Mutating a minibinder against an Agarivorans lipoprotein

The target is a lipoprotein from an unclassified Agarivorans.

Target sequence: MFSVKNNIVWLAVLLGVTACNSDKPLTDQNYTLHSSYSIENLSNYPFSLSITLNQQVITLGASPFSGTIAPGERRSLLEFVDIANANNPPSASFEQLTIQADLGDGMRTVYQQVTDQDWQHTISSNSKENYLLTLVDADLAL

Starting binder sequence: SEEEKMLKEMEKLLFQLVKEMKKRLEDPDAEEKIEKLRKKLRKKYLEFKKKFPNSKDENLDHIKYYVNQ

All structures and outcomes here are computed predictions, and none is measured.

Trial 1. Is a gain, a loss or no change in binding predicted from H to N at binder position 62?

Result: A predicted gain. Binder H62, in helix 3, hydrogen bonds to target T32 and the backbone of S127. Asparagine keeps these links, adds one to the T32 backbone, and packs against target V81 instead of H34 and S127. The smaller polar side chain probably fits better against these strands. This variant becomes the parent sequence.

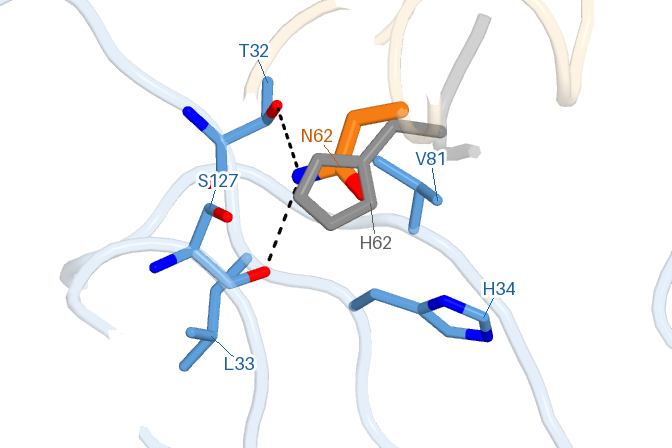
H to N at binder position 62, with the old side chain gray, the new one orange, and target T32, H34, V81 and S127 blue. Here and below, any dashes link polar atoms that lie close in one sampled model; the discussion ignores those that don't recur across predictions.

Trial 2. Do F to V at binder position 15 and N to W at position 62 improve, impair or maintain binding?

Result: They likely maintain predicted binding, and neither is kept. The binder shifts, and its residue 15 trades target I83 for N30 and Y31. Tryptophan gives up asparagine's hydrogen bonds to lie against target H34, E79, F80 and V81. This packing, with new bonds from binder E11 to target T32, may offset the loss.

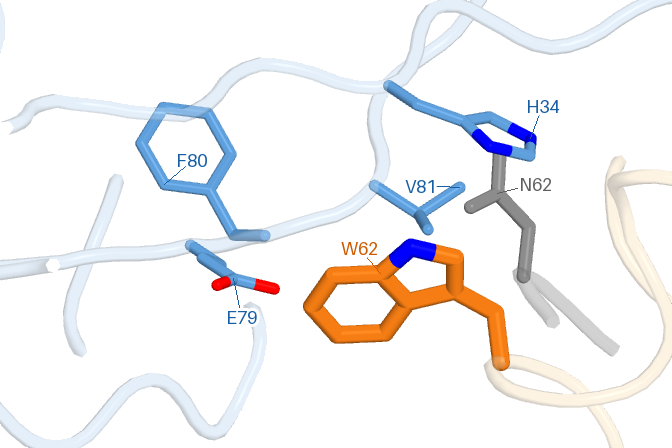
N to W at binder position 62 near target H34, E79, F80 and V81, with the old binder overlaid on the new pose.

Trial 3. Are K to L at binder position 22 and E to K at position 58 deleterious to binding?

Result: Yes, severely so in the prediction. In the parent sequence, K22 forms a salt bridge with target D82, and E58 hydrogen bonds to target S125. Removing one charge and reversing the other plausibly disrupts these links, but the variant cannot be placed reliably, so its contacts are unknown.

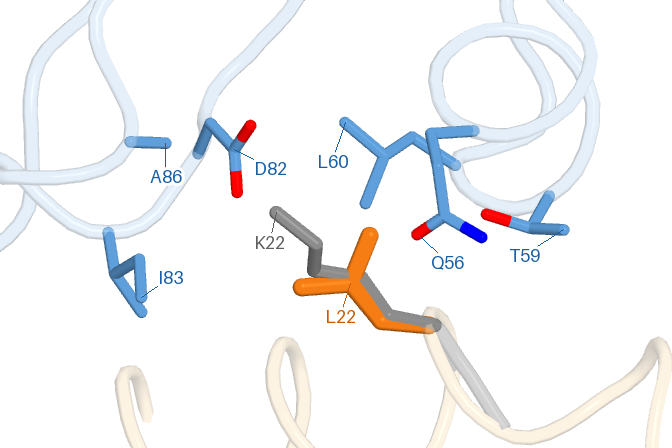
K to L at binder position 22, overlaid on the earlier pose near target L60 and D82.

Trial 4. Gain, loss or no change from R to K at binder position 24?

Result: A large predicted loss. Lysine keeps the positive charge and, like arginine, rests against target T59 and hydrogen bonds to its backbone. No contact disappears elsewhere, so the contacts do not explain the drop.

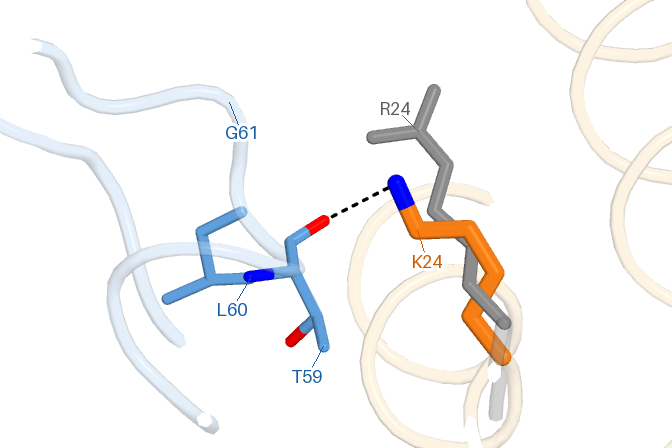
R to K at binder position 24, beside target T59, L60 and G61.

Trial 5. Will E to L at binder position 58 and N to F at position 62 improve, impair or maintain binding?

Result: They are expected to impair it greatly. Leucine loses the bond to target S125 and leans on K128, while phenylalanine exchanges bonds to target T32 and S127 for packing against H34, E79, F80 and V81. The binder also shifts. Losing hydrogen bonds at both positions may cost more than the packing returns.

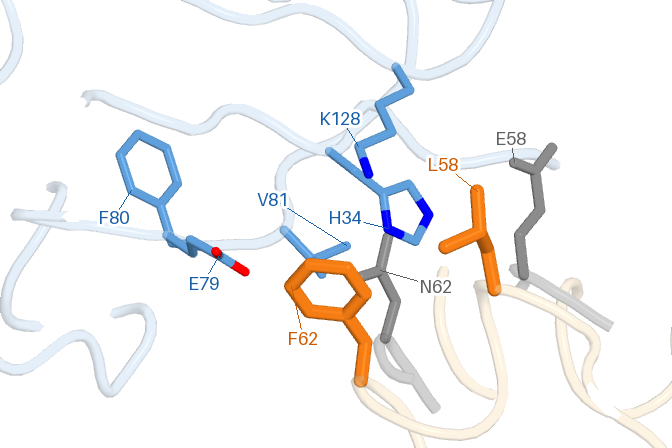
E to L at binder position 58 and N to F at position 62 near target H34, F80 and K128, with the old binder overlaid on the new pose.

Trial 6. Are E to D at binder position 11 and R to N at position 24 deleterious to binding?

Result: Yes, they are predicted to be highly deleterious. Binder E11 only grazes target N30, whereas aspartate hydrogen bonds to target T32 and the Y31 backbone. However, binder N24 loses its hold on target T59, perhaps because it is too short, and binder N62 loses a bond to target T32. The new contacts apparently cannot compensate.

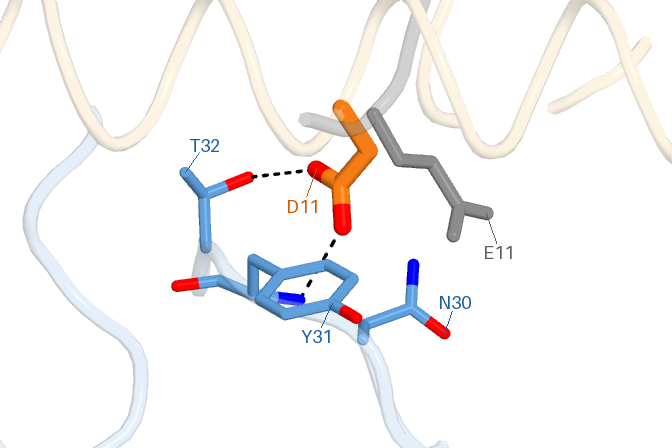
E to D at binder position 11, beside target N30, Y31 and T32.

Trial 7. Gain, loss or no change from V to L at binder position 18 and N to L at position 62?

Result: A large predicted loss. Binder V18 sits against target D82 and I83 in the parent sequence, and a leucine side chain cannot reproduce the hydrogen bonds of binder N62. With no dependable placement for the variant, neither mutation can be singled out.

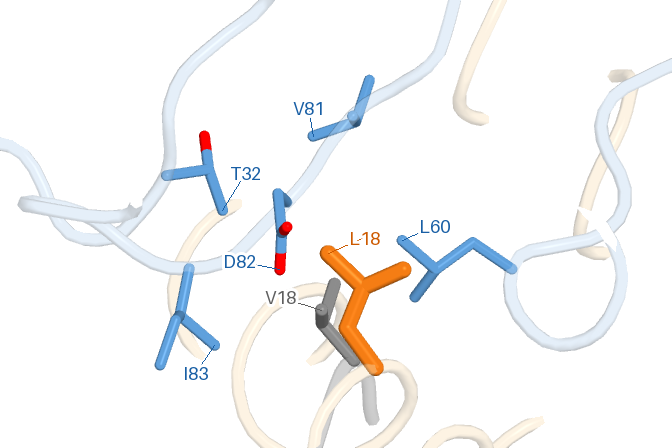
V to L at binder position 18, near target V81, D82 and I83.

Trial 8. Does N to D at binder position 62 improve, impair or maintain binding?

Result: It likely maintains predicted binding. In a shifted pose, aspartate hydrogen bonds to target H34 instead of T32 and S127, and still touches V81. A small polar residue here seems able to use different partners. The parent sequence retains N62.

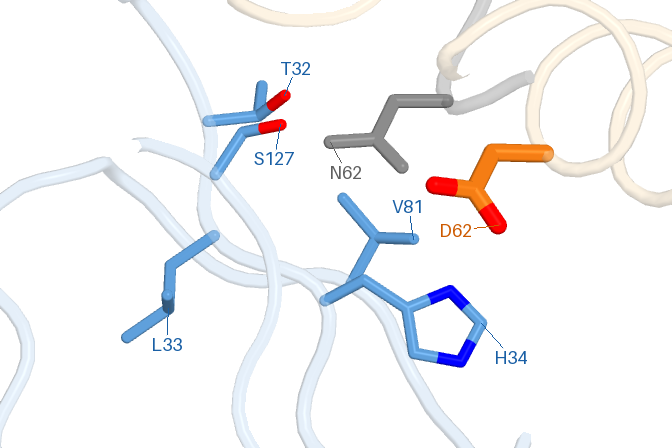
N to D at binder position 62, near target T32, H34, V81 and S127.

Trial 9. Are V to I at binder position 18 and Y to F at position 65 deleterious to binding?

Result: No, they are predicted to be advantageous. Isoleucine, one carbon larger, reaches target V81 as well as D82 and I83. Phenylalanine lacks tyrosine's hydroxyl and loses the bond to the target E79 backbone, but still lies against E79, F80 and V81. Fuller nonpolar packing along this strand may explain the gain, though neither mutation is tested alone. Both enter the parent sequence.

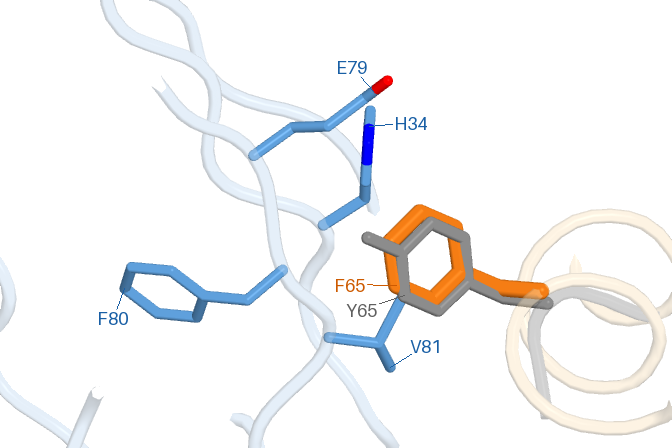
Y to F at binder position 65, beside target H34, E79, F80 and V81.

Trial 10. Gain, loss or no change from R to K at binder position 24 and L to Q at position 25?

Result: A predicted loss. Lysine now only brushes target T59, without arginine's bond to its backbone. Polar glutamine makes little contact with target Q55 and T59, where leucine packs. Together they probably loosen the grip on this target helix.

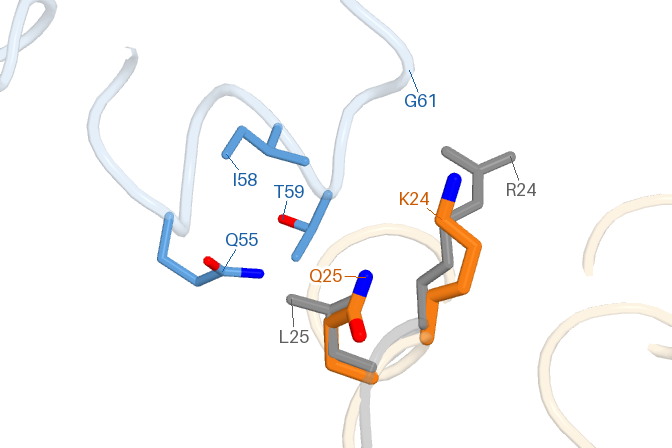
R to K at binder position 24 and L to Q at position 25 near target Q55 and T59, with the old binder overlaid on the new pose.

Trial 11. Would you expect R to T at binder position 24 and Q to T at position 69 to improve, impair or maintain binding?

Result: They likely impair it, according to the prediction. The short threonine at 24 scarcely reaches target T59 and loses the backbone bond, and binder L25 stops packing there too. Position 69 has no lasting target contact before or after, making position 24 the more plausible cause.

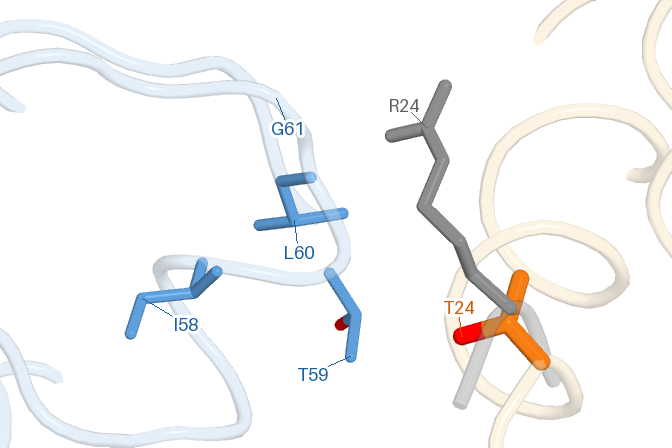
R to T at binder position 24, near target I58, T59, L60 and G61.

Trial 12. Are F to N at binder position 15 and R to W at position 24 deleterious to binding?

Result: Yes, predicted binding falls sharply. The mutations remove a ring that packs against target N30, Y31 and T32 and an arginine bonded to target T59. Either could matter, but the variant's placement is too uncertain to show new contacts.

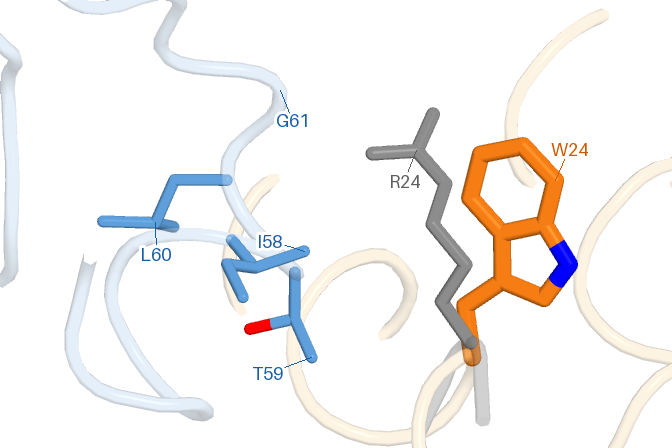
R to W at binder position 24, overlaid on the earlier pose near target T59 and L60.

Trial 13. Gain, loss or no change from L to Y at binder position 14 and N to W at position 62?

Result: A large predicted loss. Tyrosine keeps leucine's contact with target T32 and adds V81, while tryptophan swaps hydrogen bonds for packing against target H34, F80 and V81. The binder shifts, drawing its I18 off target I83 and its F65 off target E79 and F80. Since tryptophan is tolerated in trial 2, its effect may depend on its neighbours.

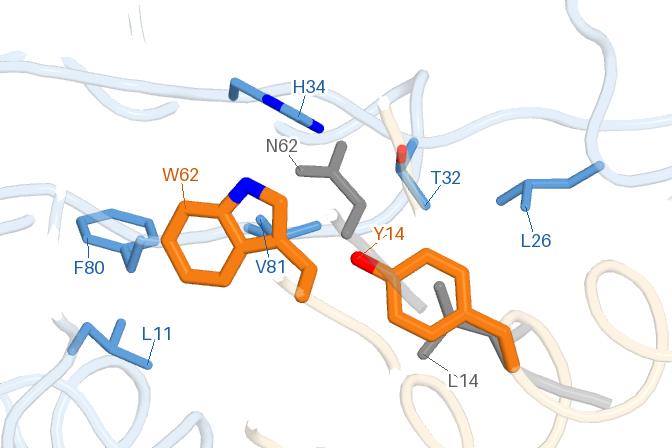
L to Y at binder position 14 and N to W at position 62 near target T32, H34 and V81, with the old binder overlaid on the new pose.

Trial 14. Do I to T at binder position 18 and K to E at position 19 improve, impair or maintain binding?

Result: They are expected to impair it greatly. Threonine loses isoleucine's contact with target V81, glutamate only skims target I83 where lysine packs, and binder N62 loses its bond to the target T32 backbone. Reduced nonpolar surface and a new negative charge near target D82 may both contribute.

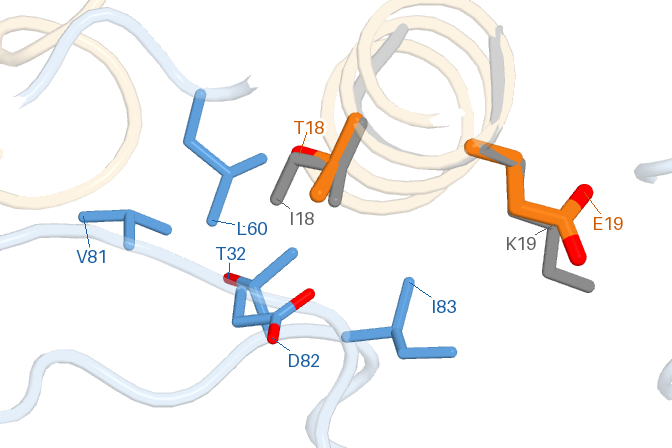
I to T at binder position 18 and K to E at position 19 near target V81, D82 and I83, with the old binder overlaid on the new pose.

Trial 15. Are E to Y at binder position 11 and N to F at position 59 deleterious to binding?

Result: No, they are predicted to be advantageous. Both old side chains hardly reach the target. Tyrosine now packs against target N30 and Y31, and phenylalanine against target Y31, N126 and S127. Binder E58 also gains hydrogen bonds to target N126. The rings probably fill unused space around target Y31, though their separate contributions are unknown. Both join the parent sequence.

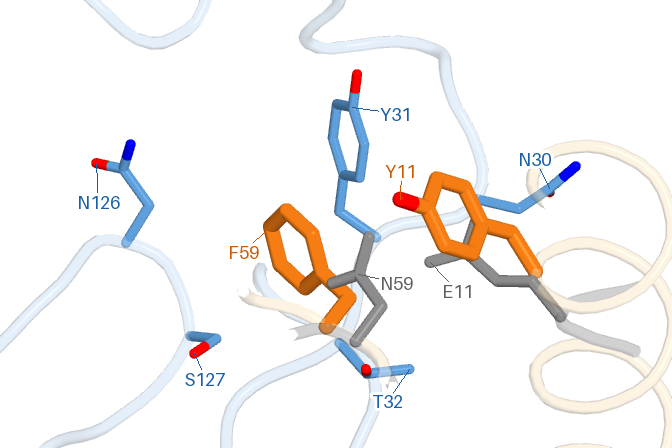
E to Y at binder position 11 and N to F at position 59, near target N30, Y31, N126 and S127.

Trial 16. Gain, loss or no change from F to I at binder position 59 and Y to L at position 66?

Result: A large predicted loss. Isoleucine holds none of phenylalanine's contacts with target Y31, N126 and S127. Leucine still touches target V81 but loses tyrosine's bond to its backbone. Hydrophobicity alone seems insufficient for this pair, where reach or the hydroxyl may also count.

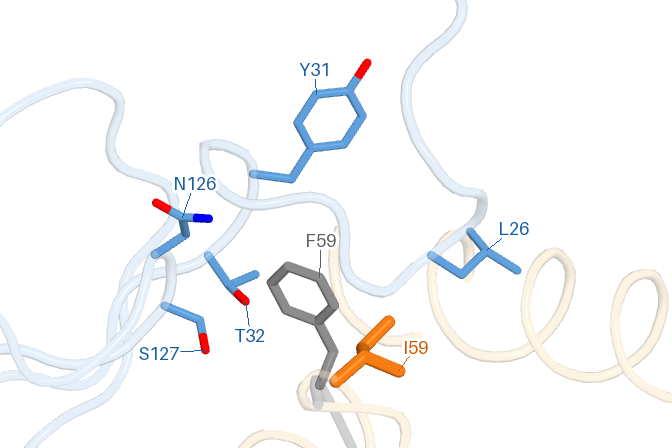
F to I at binder position 59, near target Y31, N126 and S127.

The best design comes from trial 15 and is predicted to bind far better than the start, with a confidently modelled interface. Its new residues are Y11, I18, F59, N62 and F65.

Final binder sequence: SEEEKMLKEMYKLLFQLIKEMKKRLEDPDAEEKIEKLRKKLRKKYLEFKKKFPNSKDEFLDNIKFYVNQ

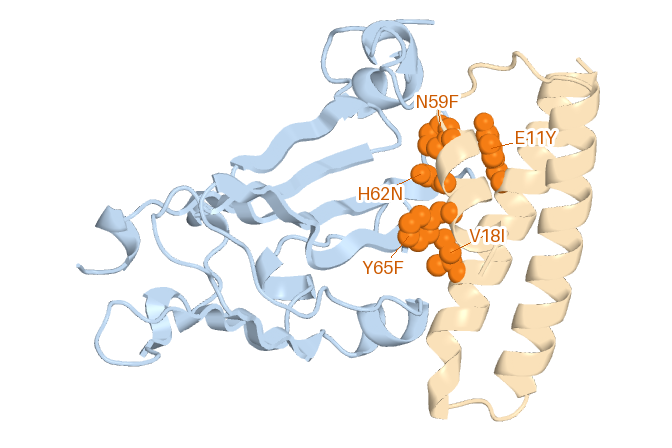
The final complex, with the target pale blue, the binder pale orange, and side chains that differ from the start as orange spheres.

The predictions favor aromatic rings at binder positions 11 and 59 around target Y31, and isoleucine at 18 with phenylalanine at 65 along the target strand from E79 to I83. Each preference rests on a paired mutation. Binder L14, F15, M21 and L25 supply further nonpolar packing. At binder position 62, a small polar residue, asparagine or aspartate, is favored.

The predictions also favor keeping the binder's polar links: R24 to the target T59 backbone, K22 to target D82, E58 to the target loop at N126, and Y66 to the target V81 backbone. Of these, only R24 is tested alone, and even lysine fails to replace it. Combinations that remove these links, put polar residues at binder positions 15, 18 or 25, or replace the rings at 59 and 66 fare worse. Large hydrophobic residues at 62 are also best avoided, since variants carrying them at most maintain predicted binding.